A tyrosine sits in a loop of the target, a cupin domain-containing protein from Thiotrichales, at a site that takes in neighbouring loops and a partly hydrophobic helical surface. The binder is a 66-residue minibinder with four helices.

Target sequence: MVRRIITSTNQQGKSYIMEDSTVSNVQIPLANIDSNLKFHNLWVTNEMPVKINLQREEDPTKDVYVSTSPQKNGSMFRIVDYPPEHKLIDTVRNFSKEELEKFEKQVGVKLDYEANHPFMHSTKSIDFGIVLSGEIYLILDEEEVFLKAGDVVIQRGTNHSWANRSDNICQMAYVLLDAELISNKH

Starting binder: MSRRERIDRRLQEIFERMASGEATLEEVMEELDLDDEDDAAIRRFLGSMPPGMFIIAMPILARQRQ

Predicted structure:
Amino acid sequence: MVRRIITSTNQQGKSYIMEDSTVSNVQIPLANIDSNLKFHNLWVTNEMPVKINLQREEDPTKDVYVSTSPQKNGSMFRIVDYPPEHKLIDTVRNFSKEELEKFEKQVGVKLDYEANHPFMHSTKSIDFGIVLSGEIYLILDEEEVFLKAGDVVIQRGTNHSWANRSDNICQMAYVLLDAELISNKH
Amino acid sequence: MSRRERIDRRLQEIFERMASGEATLEEVMEELDLDDEDDAAIRRFLGSMPPGMFIIAMPILARQRQ
């Protein structure tokens, strides 16, 4: 469970606690497969600089289904519970190419069968990650890095995945900022 | 039921329908006939998922039914 505190300014210009509660926007998109994979959505923005409305209380996560990457010019603040992956990965490794190709056609995407991890992906964002509890591996194309509580990662739009190879849930905090990848080559 | 809980349930339904048959994502979305806000939210979420996570969910569910 994640406690979230939101502050605000009243009509007299004084600060107060607008909300002190357990985070209610918890998404479990693979509940039929592993309900321990949980996305605790803390805040989202959709422009920079962020506009803070002084005339009303706001919670941009109320009644919103949050994407896994920020919107254009936006940001996300979230905590993710990563369950142990051993059983899932063993199952995935036993899929035939024919099984996977069927679902590729149904979805309209193509997998990289040479990828170091089945969940390798990239987003056009800069991500600030902190391990809050437990342990996890950051999987890159050229290497992997073991991380434990207190370790931090700056993800610069790189192809990656997170692999919990332990027996316990790992909890990560993330702030993601929408980014553009630029090249100096012509 | 909150909107978040409703959308989580619809995502599970999408994965299950695709796992049990030949329907494409678009065909399943058309069959569900969601309101515009829920449809857009689901499409944004699915488009932002790691592709491997999305595709692997379906054969896992298909094997569980056998």

All structures here are computer models, and the binding outcomes are predicted from them, not measured. Each variant mutates the best design so far and is compared with it.

## Variant 1: position 4

In which direction does binding change for the Arg4 to Gln variant?

Prediction: Upward, by a large margin. In the binder's first helix, Arg4 hydrogen-bonds to the backbone of target Ser24 and Val26 and lies against Tyr65. Gln bonds to the Val64 backbone instead, keeping contact with Asn25 and Gln27. A shorter, neutral side chain may fit better between these loops. The mutation is carried forward.

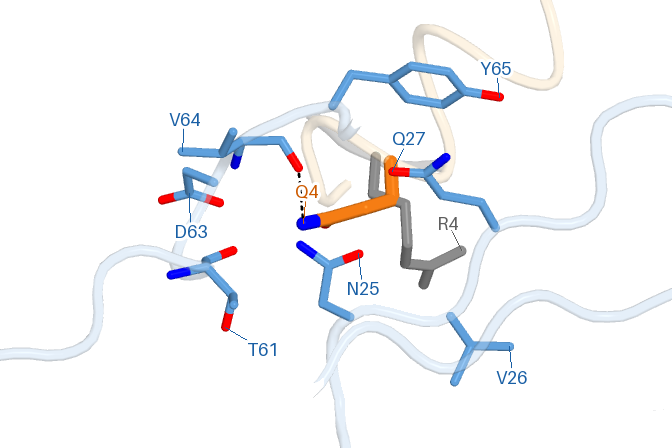
Arg4 to Gln near target Asn25, Gln27 and Val64, with the old side chain gray, the new one orange and target residues blue. The close-ups each come from a single predicted structure, whose polar contacts are dashed; the text goes by what most predictions agree on, which may be fewer bonds.

## Variant 2: positions 22 and 56

Would the binder bind better or worse after Glu22 to Asp and Ile56 to Met?

Prediction: Better. Loop residue Glu22 only grazes target Lys102, whereas Asp forms a salt bridge with it. In the fourth helix, flexible Met56 keeps target Val92 and Phe95 and trades Leu88 and Phe119 for Leu100 and Pro118. Either mutation could be responsible, and both are carried forward.

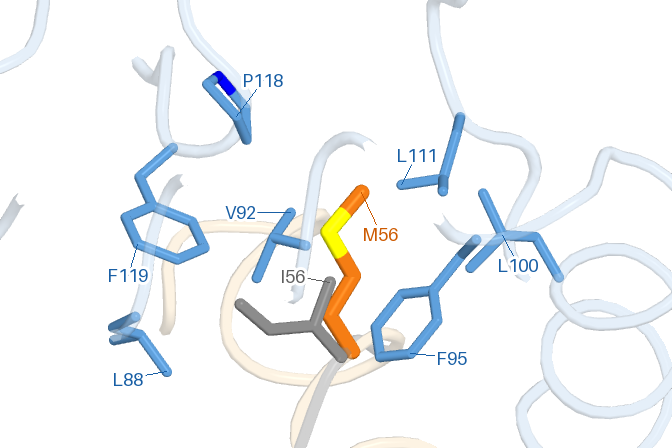
Ile56 to Met among target Val92, Phe95, Leu100 and Pro118.

## Variant 3: position 8

If you tried Asp8 to Arg, what would you anticipate?

Prediction: A steep decline in binding. Asp8, in the first helix, hydrogen-bonds to target Tyr65 and the Ile28 backbone. With Arg, the model finds no reliable placement for the binder. A long, positive side chain probably cannot replace a compact hydrogen-bond acceptor here.

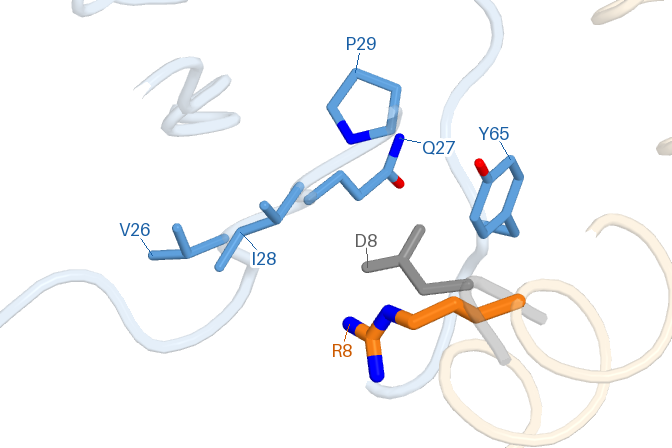
Asp8 to Arg beside target Ile28 and Tyr65.

## Variant 4: positions 22 and 64

Does combining Asp22 to Leu with Gln64 to Thr damage binding?

Prediction: It does, badly. Uncharged Leu22 gives up the salt bridge to target Lys102 and finds no lasting contact. Gln64, in the fourth helix, only brushes target Asn32 and Ile33, and Thr makes no consistent contact. The lost charge pair is the likelier cause, though it is not tested alone.

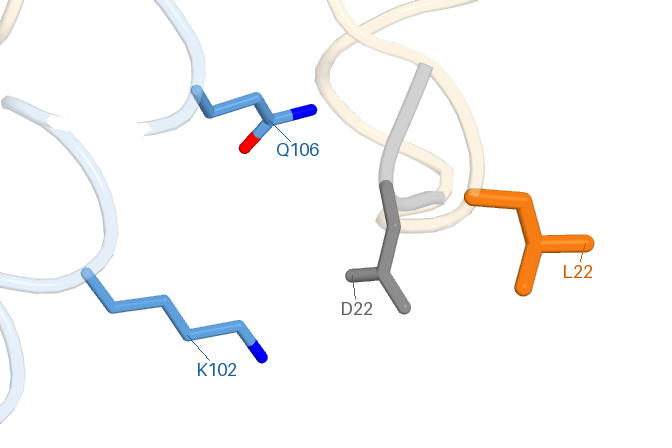
Asp22 to Leu near target Lys102 and Gln106.

## Variant 5: positions 3 and 61

Which way does binding move with Arg3 to Lys and Leu61 to Ala?

Prediction: Sharply downward. In the first helix, Lys3 stays against target Asp63 but lacks arginine's hydrogen bond to its backbone. In the fourth, Ala61 is too short to reproduce leucine's packing on target Asn32 and Ile33. Either loss may matter.

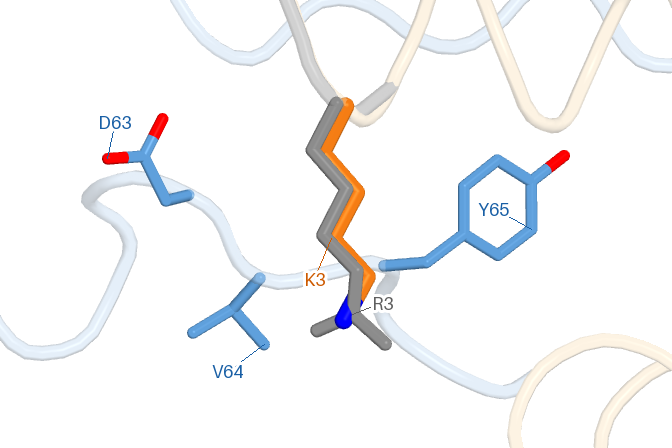
Arg3 to Lys beside target Asp63 and Val64.

## Variant 6: position 58

Is binding better or worse after Met58 to Lys?

Prediction: Much worse. Met58, in the fourth helix, rests on target Phe103. Lys keeps that contact and adds a hydrogen bond to target Gln106, but placing a charge against a hydrophobic surface probably costs more than the bond returns.

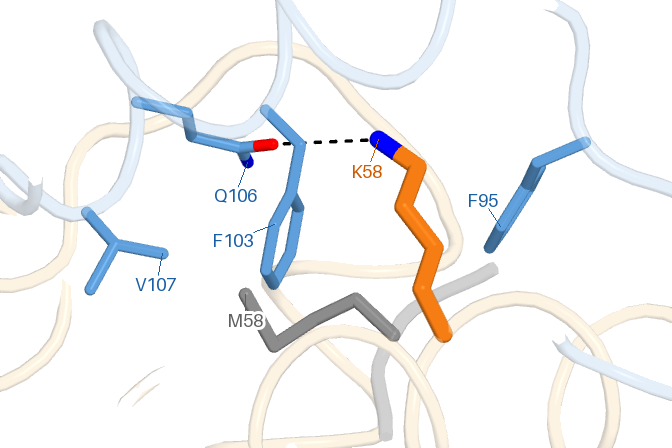
Met58 to Lys beside target Phe103 and Gln106.

## Variant 7: position 45

What would you expect from Phe45 to Ala?

Prediction: A large decline in binding. From the third helix, Phe45 lies against target Pro29 and Tyr65. Ala touches only Tyr65, and binder Asp8 loses its hydrogen bond to that tyrosine. The phenyl ring may both fill space and support the neighbouring polar contact.

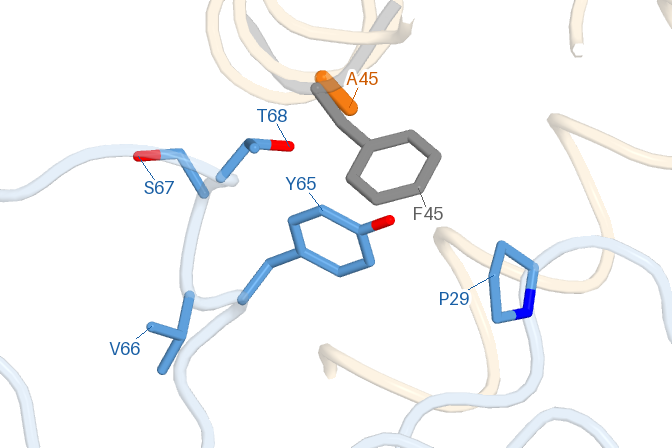
Phe45 to Ala near target Pro29 and Tyr65.

## Variant 8: position 8

Does Asp8 to Thr harm binding?

Prediction: It does; binding suffers greatly. Thr is small and polar, yet it merely skims target Ile28 and Tyr65 and makes neither of aspartate's hydrogen bonds. Polarity alone seems insufficient without the carboxylate's reach and charge.

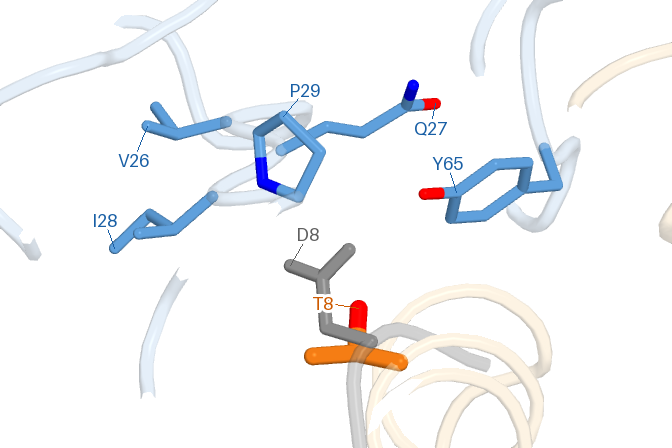
Asp8 to Thr beside target Ile28 and Tyr65.

## Variant 9: position 12

In which direction does Gln12 to Tyr shift binding?

Prediction: Far downward. Gln12, in the first helix, fits against target Ala31 and Asn32. Tyr retains only Asn32, and binder Gln4 loses its contacts with target Ser24 and Tyr65. The rigid ring may be too bulky for this loop.

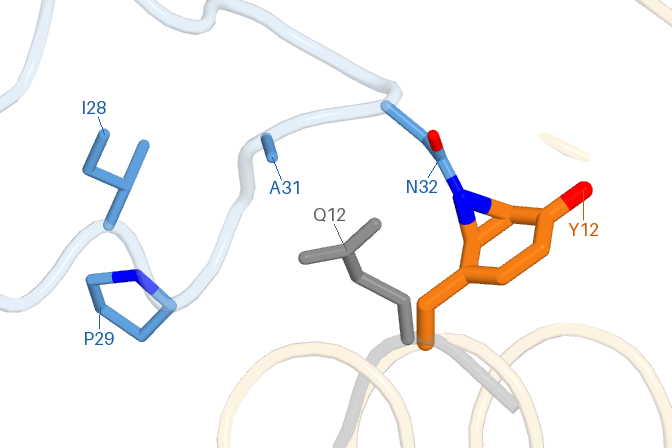
Gln12 to Tyr beside target Ala31 and Asn32.

## Variant 10: positions 8 and 19

Would binding be better or worse with Asp8 to Phe and Ala19 to Leu?

Prediction: Far worse, with no dependable model of the complex. Phe8 cannot supply aspartate's hydrogen bonds, while Leu19 enlarges a first-helix residue that scarcely reaches target Phe103. Earlier results make position 8 the suspect, leaving the effect of Leu19 unknown.

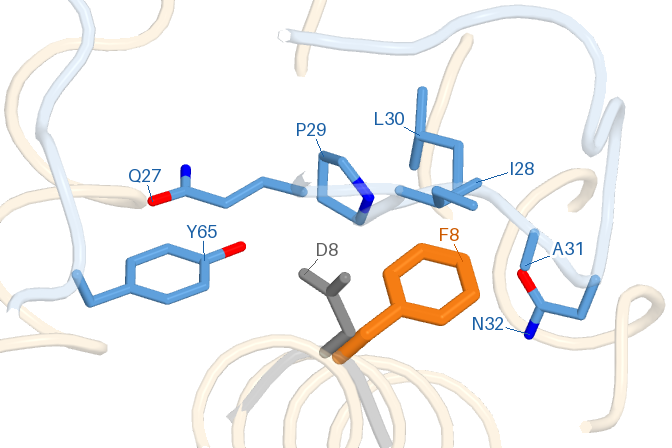
Asp8 to Phe near target Ile28 and Tyr65, with the variant overlaid on the earlier design's pose.

## Variant 11: positions 12 and 60

If you tried Gln12 to Asn with Ile60 to Glu, what would you anticipate?

Prediction: A decline in binding. Asn12 keeps its packing and adds hydrogen bonds to the backbone of target Pro29, Ala31 and Asn32. In the fourth helix, Glu60 bonds to target Thr91 but abandons isoleucine's contacts with Leu88, Val92 and Phe95. That hydrophobic loss may outweigh the new bonds, although the mutations cannot be separated.

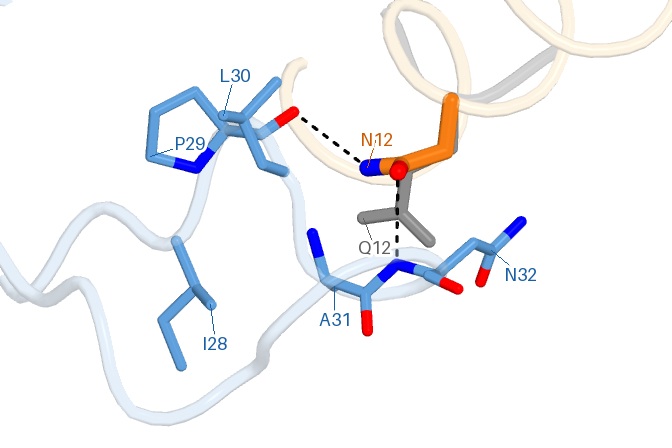
Gln12 to Asn beside target Pro29, Ala31 and Asn32.

## Variant 12: position 56

Does Met56 to Tyr damage binding?

Prediction: It doesn't; binding stays about the same. Tyr keeps methionine's contacts with target Val92, Phe95, Leu100 and Pro118 and adds Leu111, while binder Ile60 loses target Leu88. This patch apparently has room for a ring without rewarding it. The best design so far keeps Met.

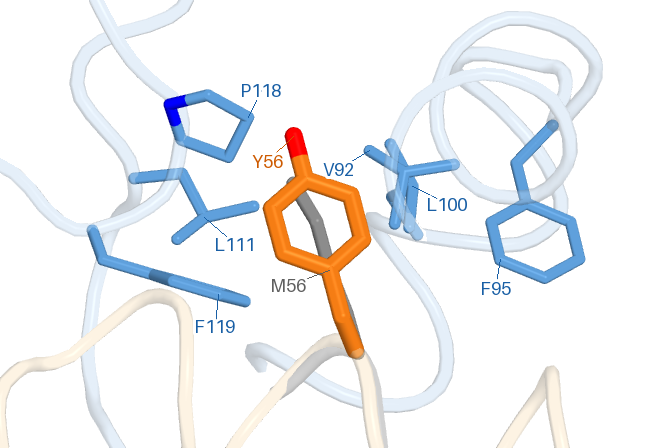
Met56 to Tyr among target Val92, Phe95, Leu100, Leu111 and Pro118.

## Variant 13: position 57

Which way does binding go for the Ala57 to Arg variant?

Prediction: Steeply downward. Ala57, in the fourth helix, lightly touches target Leu30 and Ile33. With Arg, the binder's placement becomes uncertain, so no contacts explain the result. A large, charged group may have no room beside these hydrophobic residues.

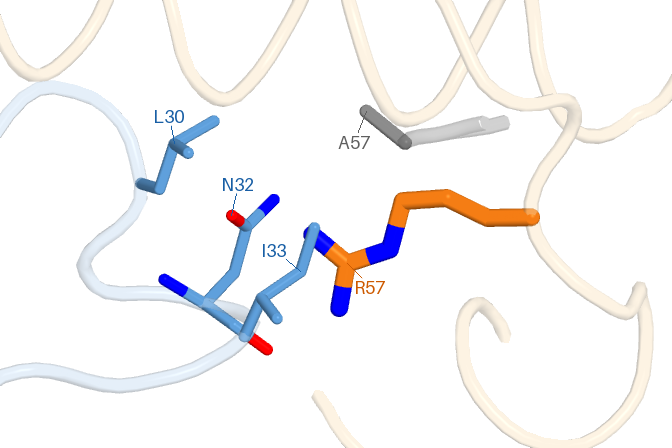
Ala57 to Arg near target Leu30 and Ile33, with the variant overlaid on the earlier design's pose.

## Variant 14: positions 8 and 53

Would the binder fare better or worse after Asp8 to Arg and Met53 to Gly?

Prediction: Much worse, and no convincing bound arrangement emerges. Gly53 removes a fourth-helix side chain that rests on target Leu30 and Phe119. Arg8 alone already produces this outcome, so the pair says little about position 53.

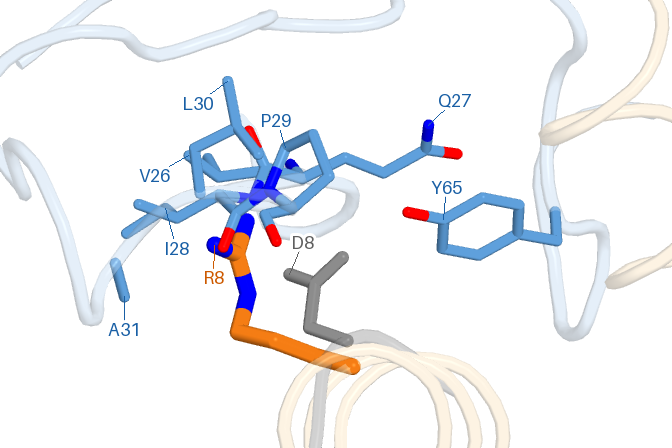
Asp8 to Arg near target Ile28 and Tyr65, with the variant overlaid on the earlier design's pose.

## Variant 15: position 8

What outcome would you expect from Asp8 to Val?

Prediction: A severe decline in binding, with no trustworthy placement. Val is close to Asp in size, but its side chain cannot hydrogen-bond to target Ile28 or Tyr65. Together with Thr, it suggests that this position depends on chemistry as well as size.

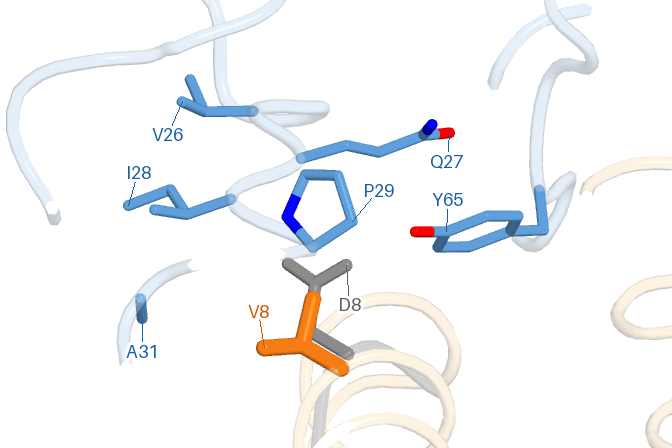
Asp8 to Val near target Ile28 and Tyr65, with the variant overlaid on the earlier design's pose.

## Variant 16: positions 4 and 45

Do Gln4 to Arg and Phe45 to Tyr together hurt binding?

Prediction: They do, considerably. Arg4 keeps glutamine's current contacts with target Ser24, Asn25 and Tyr65 and adds Val64. Tyr45 loses target Pro29, and binder Asp8 loses its bond to the target's Ile28 backbone. Reversing the first variant's mutation plausibly contributes, but the added hydroxyl may too.

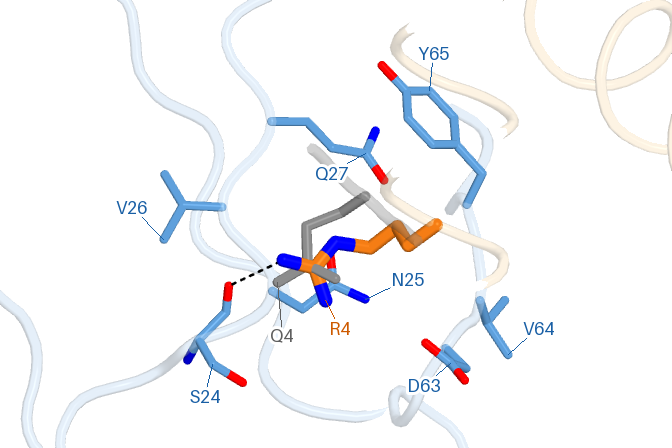
Gln4 to Arg near target Ser24, Asn25, Val64 and Tyr65.

## Variant 17: position 50

In which direction does binding change with Pro50 to Trp?

Prediction: Strongly downward. Pro50, in the loop before the fourth helix, sits against target Phe119 and His121. Trp keeps His121 but exchanges Phe119 for Phe39. The swap hardly explains so large a drop; proline's rigidity may help shape the loop.

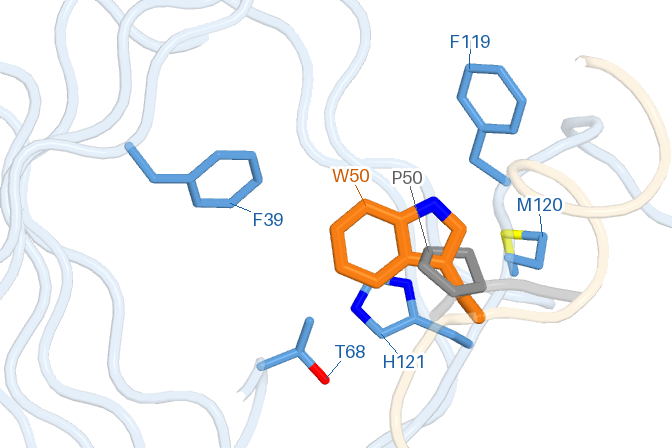
Pro50 to Trp near target Phe39, Phe119 and His121.

## Variant 18: positions 25 and 41

Is binding better or worse after Leu25 to Tyr and Ala41 to Ile?

Prediction: Far worse. In the second helix, Tyr25 reaches target Val109, and its backbone hydrogen bond moves from Gln106 to Val107. In the third, Ile41 presses on target Tyr65, which Ala only grazes, while binder Leu11 loses that tyrosine. Either larger residue may push the binder out of position.

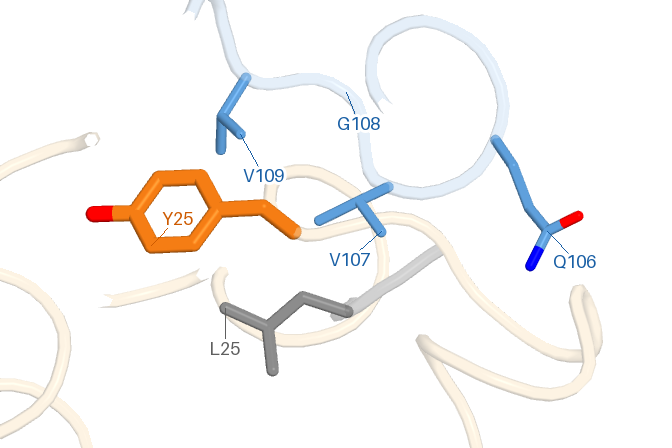
Leu25 to Tyr near target Gln106, Val107 and Val109.

## What this target wants

The best design overall is variant 2, carrying Arg4 to Gln, Glu22 to Asp and Ile56 to Met. It is predicted to bind far better than the starting design.

Final binder: MSRQERIDRRLQEIFERMASGDATLEEVMEELDLDDEDDAAIRRFLGSMPPGMFIMAMPILARQRQ

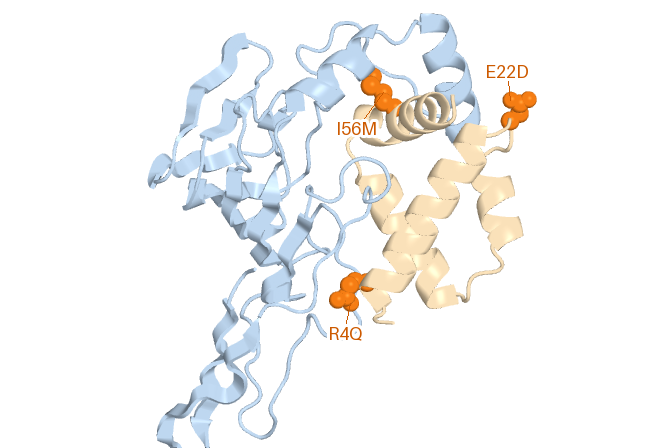
The final complex, with the target pale blue, the binder pale orange and side chains that differ from the start as orange spheres.

Around target Tyr65, the predictions favor binder Asp8, hydrogen-bonded to that tyrosine and the Ile28 backbone; every replacement tried fares far worse. Nearby, they prefer Gln to Arg at binder position 4, Phe to Ala at 45, and Gln to Tyr at 12.

Against target Val92, Phe95 and Phe103, they favor hydrophobic side chains on the binder's fourth helix: Met or Tyr at 56, Met at 58 and probably Ile at 60. They also favor keeping Ala57 small and Pro50 in its loop. Binder Asp22 appears useful opposite target Lys102, though the evidence comes only from paired mutations.

The predictions argue against putting charges on the hydrophobic face, even when they add a hydrogen bond, and against crowding the target's loops with bulky side chains.